# Editing an antibody against a DUF951 domain-containing protein

The target is a DUF951 domain-containing protein: MAGIIPYEPGDIVEMKKKHPCGSSEWEILKAGADIKMKCMGCGHEVIIKRSLVQKNTKKLKKACN

The starting antibody Fv, numbered sequentially along each chain, is: VH: QVQLQQSGPELVRPGVSVKISCKGSGYNFTKYFLHWVKQSHAESLEWIGVILVKNLKANYNQKFKDKATMTVDISSSTAYLELARLTSEDSAIYYCARSDGNYFNFDYWGQGTLVTVSS VL: DIVMTQTPKFLLVSAGDKVTITCKASQSIDKFLTWYQQKPGQSPKLLIYYASKRHAGVPDRFTGSGYGTDFTFTISTVQAEDLAVYFCQQTLWLPLTFGGGTKVEIK

A model of the two together, with the target as the first chain:
């Protein structure tokens, strides 16, 4: 389990780096080997490998409290 | 036909400010990001910043934050880049370019505006 | 800032040759890598985005590949009109950054 972050749909991830729109916050839409997520600043969706998302996660806010 | 038309060349003295324009046509100007890029020589492209035209939110490359100001006049579909207190290091061709937010690829570029700073 | 290291800096080739240009990012950018062509006296022109997607109207001799930090741009059979400087750009993280360019000349 070391190195696996349990991303779930609805979670909000703060990334260490900013998207070109200026936001660093992303809503998780789908989580597997790839993470589908929506930029909270501009609404654009990306699909990025889990390992890259994990390396760049600064904070994770779980959807279900 | 998508087009970005930039203002003409500028020959200016050191210490003066210059403001160059980029007029968009042939597309919905407010649905795209507008970027500015500096080309100091043939093999040197530097990203200055981006403005989301819809809400006028600008994000600058920190290198240019005290040099460059990006603004937009939505009613005329025109973006502006103002360069402050020019030095010879500011001599370059300046491009505007548009992108969407999916890939931030620059699919249309202006023709470039040559800024020459000389005494 | 993500540094984009582009090699080679210069290529002199014959028409019909295969051209290969590489671009290395200092940190992973997944597939958010774009290739531009700039012919003498012209603005840059979009060729490839998302590492391998060809922009509309771009001939199929231009291809891109790669993931993470290592990216390759190829012209399978170079033509005289391909004389240009080629640039890579990462588009995942602020600030957006370009490679140093590759000048391709046809002898």
């Amino acid at each position: 389990m070391a190195g696996i972050i349990p991303y779930e749909p609805g979670d909000i991830v703060e990334m260490k780096k900013k998207h070109p729109c200026g936001s660093s916050e992303w809503e998780i839409l789908k989580a597997g080997a790839d993470i589908k997520m929506k930029c909270m600043g501009c609404g654009h969706e990306v699909i990025i490998k889990r390992s890259l998302v994990q390396k760049n996660t600064k904070k994770l806010k779980k959807a279900c409290n | 036909q998508v087009q970005l038309q930039q203002s003409g060349p500028e020959l200016v003295r050191p210490g003066v400010s210059v403001k160059i324009s980029c007029k968009g046509s042939g597309y919905n100007f407010t649905k795209y990001f507008l970027h500015w890029v500096k080309q100091s020589h043939a093999e040197s492209l530097e990203w200055i910043g981006v403005i989301l035209v819809k809400n006028l939110k600008a994000n600058y490359n920190q290198k240019f934050k005290d040099k460059a100001t990006m603004t937009v006049d939505i009613s005329s579909s025109t973006a502006y880049l103002e360069l402050a207190r020019l030095t010879s290091e500011d001599s370059a061709i300046y491009y505007c370019a548009r992108s969407d937010g999916n890939y931030f690829n620059f699919d249309y570029w202006g023709q470039g505006t040559l800024v020459t700073v000389s005494s | 800032d993500i540094v984009m290291t582009q090699t080679p800096k210069f290529l002199l080739v014959s028409a019909g040759d295969k051209v290969t240009i590489t671009c290395k990012a200092s940190q992973s950018i997944d597939k958010f890598l774009t290739w531009y062509q700039q012919k003498p006296g012209q603005s840059p022109k979009l060729l490839i985005y998302y590492a391998s997607k060809r922009h509309a109207g771009v001939p199929d001799r231009f291809t891109g590949s790669g993931y993470g930090t290592d990216f390759t741009f190829t012209i399978s059979t170079v033509q005289a009109e391909d004389l240009a400087v080629y640039f890579c750009q990462q588009t995942l993280w602020l600030p957006l950054t370009f490679g140093g360019g590759t000048k391709v000349e046809i002898k």

All structures and outcomes here are computed predictions, and none has been confirmed by experiment.

## The CDR3 loops around the target's H19 and P20

What does light-chain L92D do? This CDR-L3 leucine only grazes the target's K18, H19, P20, I48 and L52. The candidate is expected to be a weaker binder, so the starting design remains the baseline. The model cannot place the variant reliably, but a charge may be costly beside the target's nonpolar I48 and L52.

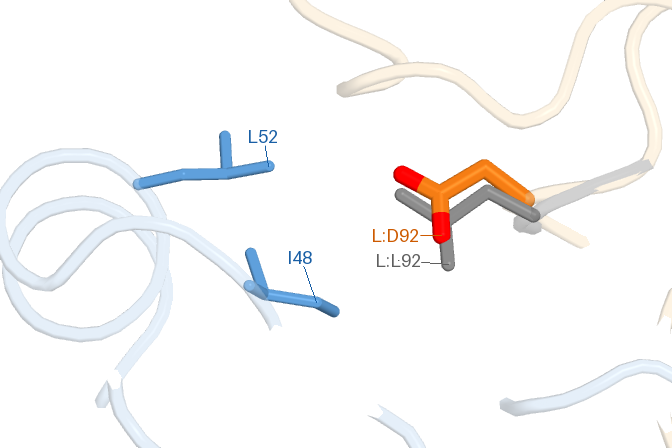
Light-chain L92D, overlaid on the earlier pose near the target's I48 and L52, with the old side chain gray, the new one orange and target residues blue. Here and below, any dashes link polar atoms that lie close in one sampled model; the discussion ignores those that don't recur across predictions.

How does heavy-chain S99L+F104Y fare? In CDR-H3, S99 has no consistent target contact, while F104 rests against the target's H19 and P20. The pair is predicted to strengthen binding and enters the baseline. Y104 keeps those contacts, hydrogen bonds to H19 and reaches the target's H44. L99 brushes P20, which light-chain L96 no longer packs against. The added polar contact may help, but neither edit can be credited alone.

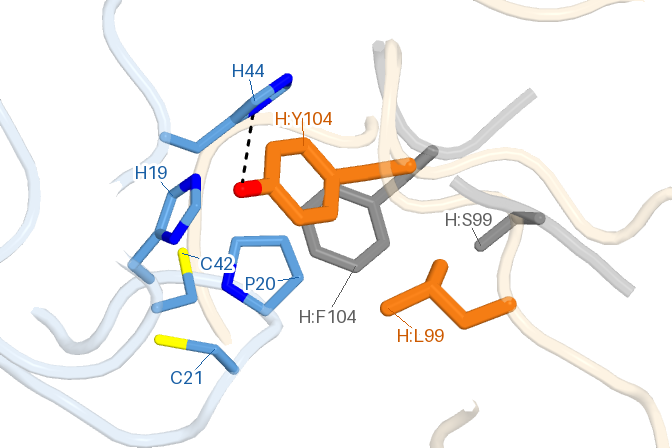
Heavy-chain S99L+F104Y with the target's H19, P20, C21, C42 and H44.

What happens with light-chain L92D on this new baseline? The leucine still lies at the fringe of the same target residues. The candidate is far less likely to bind, by the model, and is dropped. Again no dependable pose emerges, suggesting that the heavy-chain edits do nothing to accommodate the charge.

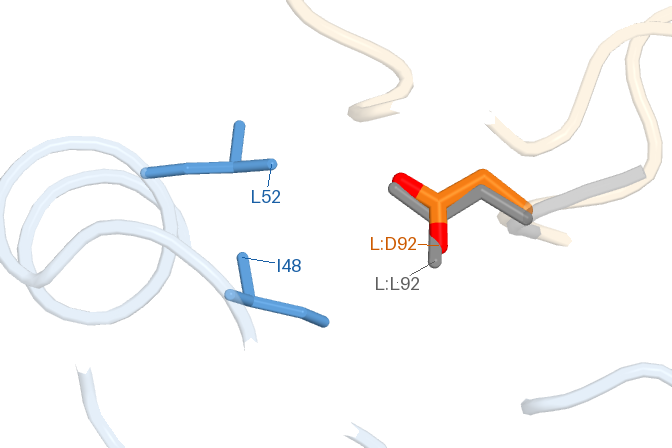
Light-chain L92D, overlaid on the earlier pose beside the target's I48 and L52.

What follows from heavy-chain Y104S? The tyrosine hydrogen bonds to the target's H19 and lies against H19, P20 and H44. This candidate is expected to be a much stronger binder and becomes the baseline. Serine retains the hydrogen bond and the P20 contact. Heavy-chain N102 now packs against the target's H44 and E45 and bonds to the E45 backbone. Removing the ring probably lets CDR-H3 settle closer to that strand.

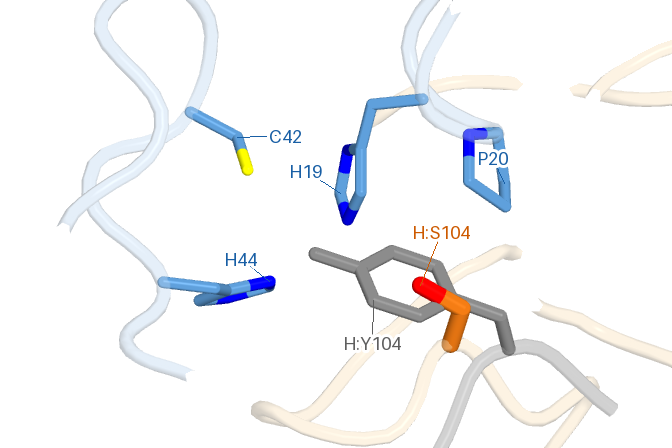
Heavy-chain Y104S with the target's H19, P20, C42 and H44.

## CDR-H3 along the target's H44 strand

What is the effect of heavy-chain N102S, at the asparagine that meets the target's H44 and E45? Predicted binding is about the same, and N102 stays. Serine keeps the bond to the E45 backbone and adds one to H44. However, heavy-chain G101 loses its bond to H44, and light-chain D30 loses contact with the target's I48 and K49. The gains and losses may cancel.

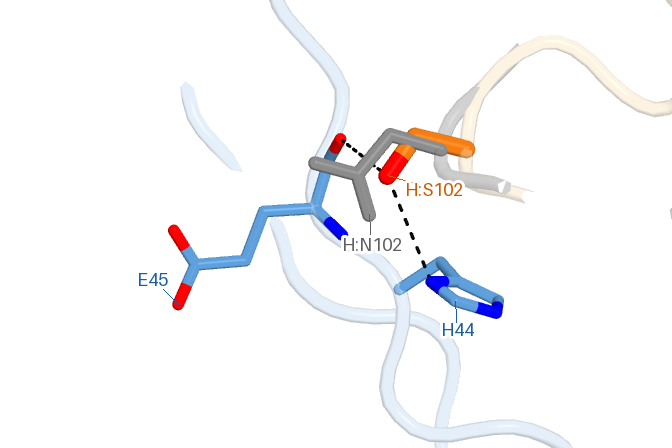
Heavy-chain N102S beside the target's H44 and E45.

How about heavy-chain G101M? The glycine hydrogen bonds through its backbone to the target's H44. The edit is predicted to weaken binding and is not kept. That bond survives and light-chain W93 gains contact with the target's K18, but heavy-chain N102 leaves H44 and E45. The loop may need glycine's small size or flexibility.

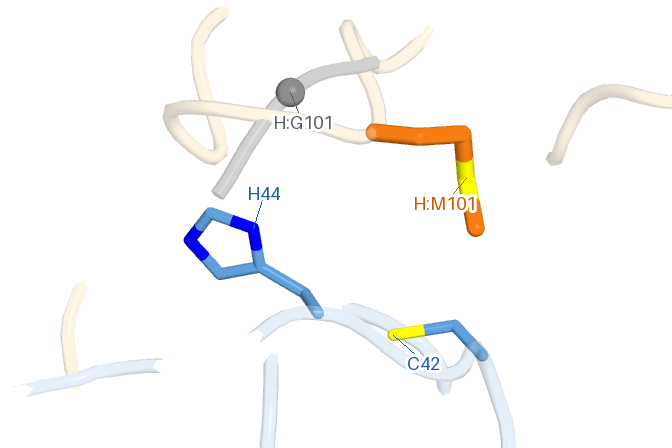
Heavy-chain G101M near the target's C42 and H44.

## The cradle around the target's K18–C21 loop

What does light-chain L96V change? This CDR-L3 leucine sits against the target's P20. The candidate is about as likely to bind, by the model, so the baseline stands. Valine still reaches P20 and heavy-chain H35 joins it, so either aliphatic side chain seems adequate. Heavy-chain N102 loses its contacts here too, which cautions against blaming that loss alone for the G101M result.

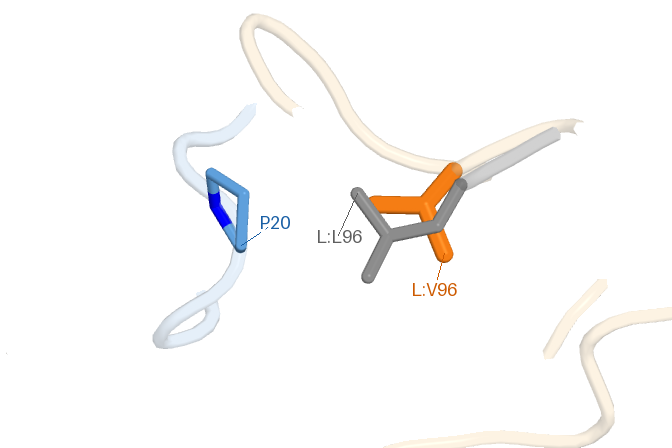
Light-chain L96V with the target's P20.

Where does light-chain L94A lead? The leucine covers the target's K18, H19 and P20, and shares a backbone-to-backbone hydrogen bond with K18. Expected binding hardly changes, and L94 is retained. Alanine preserves that bond and still touches K18 and P20, while several heavy-chain contacts rearrange. The backbone probably matters more here than the leucine's bulk.

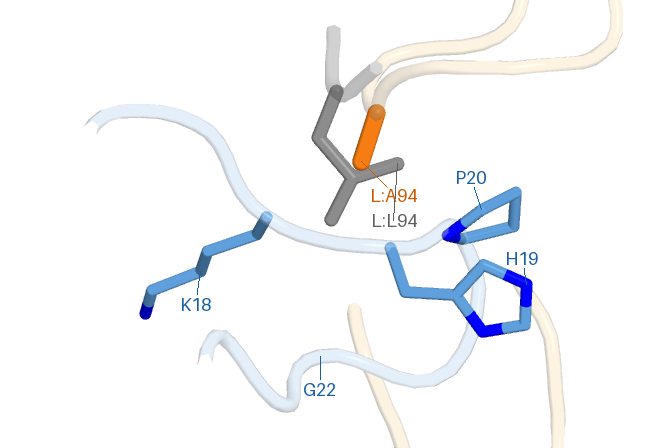
Light-chain L94A with the target's K18, H19, P20 and G22.

What comes of heavy-chain F33W + light-chain L94V? F33, in CDR-H1, lies against the target's C21 and C42, and L94 holds the K18–P20 stretch. Together the edits are predicted to weaken binding greatly, and both are discarded. W33 spreads onto the target's H19, P20 and H44, while V94 keeps the backbone bond but packs only against P20. Heavy-chain N59 trades its bond to K18 for one to the C21 backbone, and heavy-chain L99 leaves P20. The larger ring may displace the target's loop, though valine could share the blame.

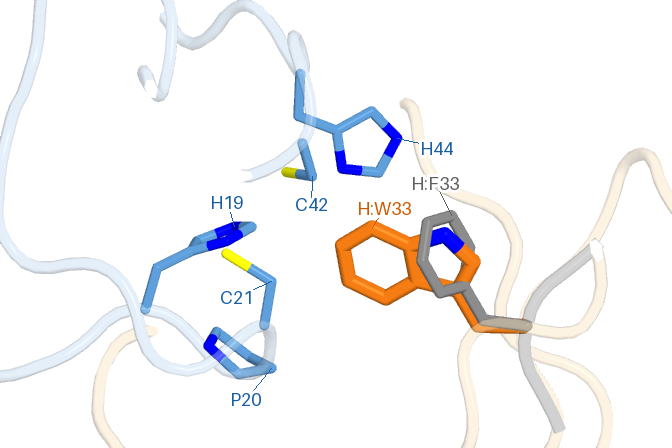
Heavy-chain F33W, with the old binder overlaid on the new pose, among the target's H19, P20, C21, C42 and H44.

What about heavy-chain N59G? This CDR-H2 asparagine hydrogen bonds to the target's K18. The candidate is expected to be a far weaker binder and is set aside. Glycine makes no lasting target contact. Losing a polar anchor is a plausible cause, although the L94A candidate also loses the K18 bond without penalty. There N59 bonds to the target's P20 backbone instead, an option glycine lacks.

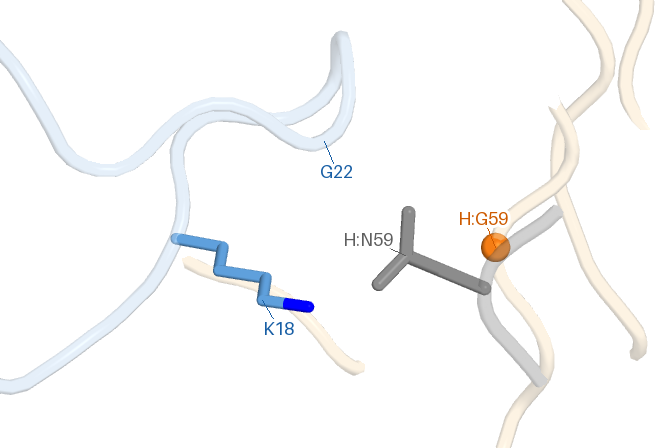
Heavy-chain N59G near the target's K18 and G22.

## The CDR-H3 tip at the target's E45

How does heavy-chain N102G compare with the baseline? The asparagine packs against the target's H44 and E45 and bonds to the E45 backbone. By the model, the candidate is less likely to bind, so N102 remains. Glycine only skims those residues, and a second glycine beside heavy-chain G101 may leave the loop too loose.

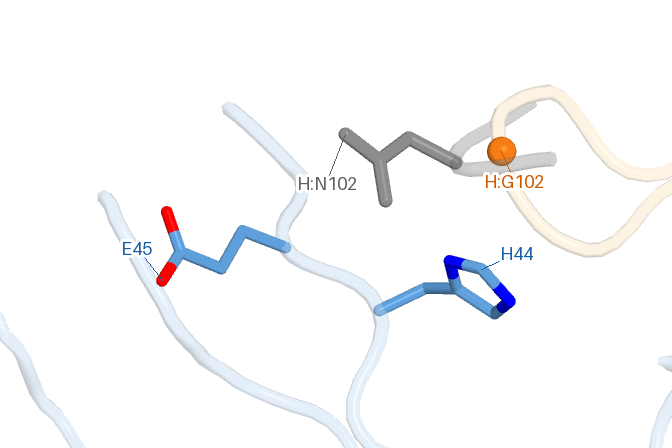
Heavy-chain N102G beside the target's H44 and E45.

And heavy-chain N102T, replacing the same asparagine? The edit is predicted to leave binding roughly unchanged and is not adopted. Threonine merely brushes the target's H44, and heavy-chain G101 and light-chain D30 lose the same contacts as with serine. The contacts do not explain this tolerance. Perhaps a small side chain shapes the loop in a way glycine cannot.

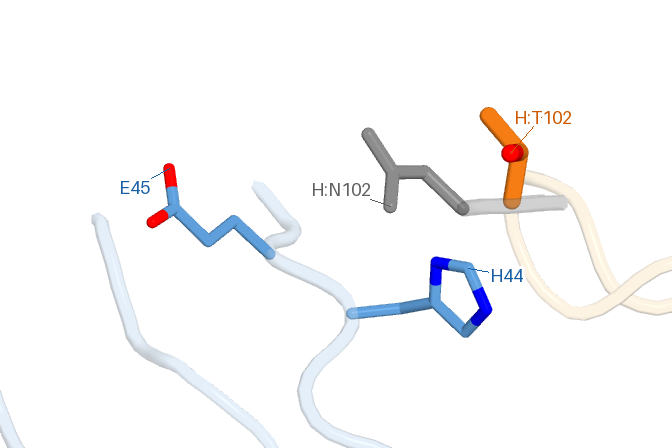
Heavy-chain N102T beside the target's H44 and E45.

## Around the target's cysteines and P20

What does heavy-chain F33I do, where the ring meets the target's C21 and C42? The candidate is expected to be a stronger binder and becomes the baseline. Isoleucine keeps both contacts. Heavy-chain H35 now packs against the target's P20 and heavy-chain V50 against C21, although heavy-chain N102 slips off H44. A compact hydrophobic side chain probably lets the target's loop sit deeper, which would also fit the result with tryptophan.

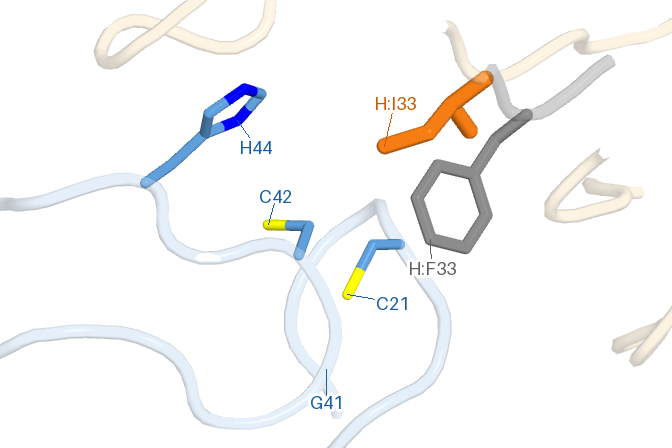
Heavy-chain F33I with the target's C21, G41, C42 and H44.

How does light-chain L92E turn out? The leucine lightly touches the target's K18–P20 stretch, I48 and L52. A large weakening of binding is predicted, and L92 stays. As with aspartate, the model finds no trustworthy pose. Both acids suffer despite their different lengths, which points to the charge or the loss of leucine's nonpolar bulk.

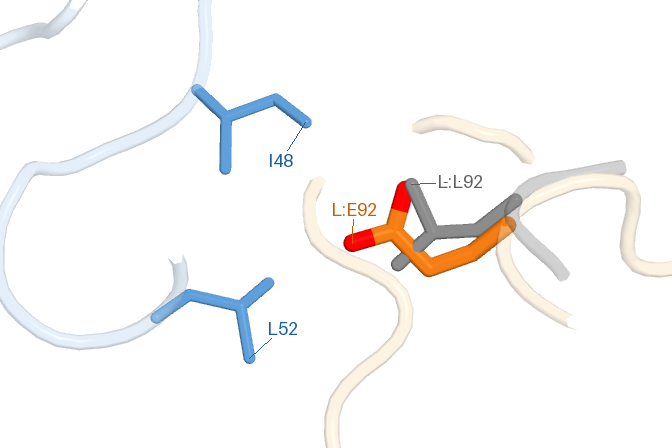
Light-chain L92E, overlaid on the earlier pose near the target's I48 and L52.

What results from heavy-chain G101K + light-chain L94W? Both old residues use their backbones for hydrogen bonds, G101 to the target's H44 and L94 to its K18, and L94 also covers K18–P20. The candidate is much less likely to bind, by the model, and neither edit is kept. Its placement is too uncertain to assign contacts. Added bulk at either site could crowd the interface, but the two effects cannot be separated.

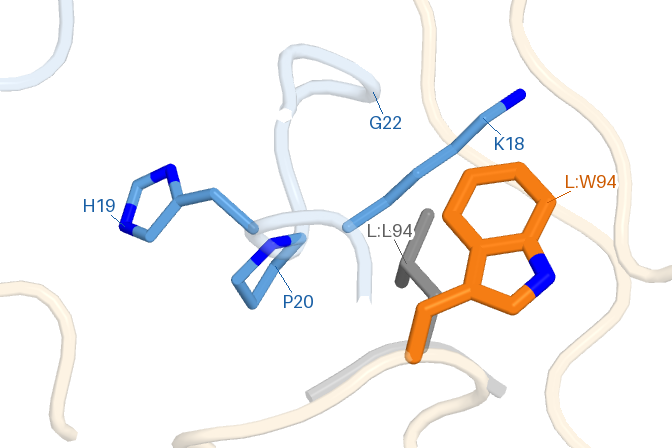
Light-chain L94W with the target's K18, H19, P20 and G22.

What does heavy-chain L99R bring? The leucine rests against the target's P20. This candidate is expected to be a much weaker binder, leaving the baseline as it is. Arginine instead packs against and hydrogen bonds to the target's H44, which heavy-chain N102 also touches again. Heavy-chain H35 loses its bond to the P20 backbone. A long, charged side chain probably disrupts the snug seat around the proline.

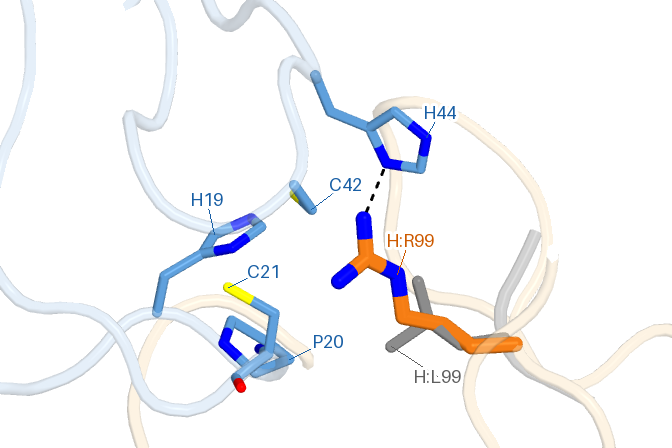
Heavy-chain L99R with the target's H19, P20, C21, C42 and H44.

## The whole interface

The best design carries heavy-chain F33I+S99L+F104S. It has a confidently modelled interface and is expected to be a far stronger binder than the starting design.

Its sequence is: VH: QVQLQQSGPELVRPGVSVKISCKGSGYNFTKYILHWVKQSHAESLEWIGVILVKNLKANYNQKFKDKATMTVDISSSTAYLELARLTSEDSAIYYCARLDGNYSNFDYWGQGTLVTVSS VL: DIVMTQTPKFLLVSAGDKVTITCKASQSIDKFLTWYQQKPGQSPKLLIYYASKRHAGVPDRFTGSGYGTDFTFTISTVQAEDLAVYFCQQTLWLPLTFGGGTKVEIK

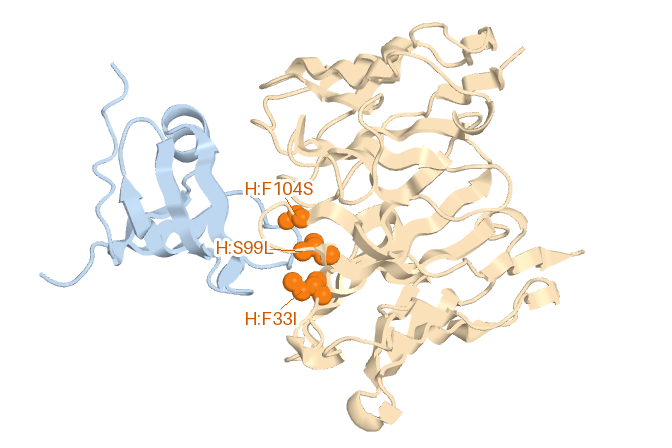
The final complex, with the target pale blue, the binder pale orange and side chains that differ from the start as orange spheres.

The predictions favor a close fit around the target's K18–C21 loop. Heavy-chain H35, L99 and S104 and light-chain L94 and L96 surround P20, while heavy-chain I33 and V50 meet C21. Heavy-chain position 33 does best with a compact hydrophobic residue, and 104 with a small polar one. Light-chain 94 tolerates alanine, and 96 tolerates valine.

Hydrogen bonds border this core. The target's K18 engages heavy-chain N59 and the backbone of light-chain L94, while its H44–E45 strand suits glycine at heavy-chain 101 and a small polar residue at 102. Light-chain F32 covers the target's V46 and I48, and light-chain W93 its M15 and K17, though neither position is tested by an edit.

The predictions disfavor acids at light-chain 92 and, in the heavy chain, arginine at 99, methionine at 101 and glycine at 59 or 102. Tryptophan at heavy-chain 33 or light-chain 94 and lysine at heavy-chain 101 are suspect, but appear only in paired edits. Overall, the model favors side chains that leave the target's loop room to settle in.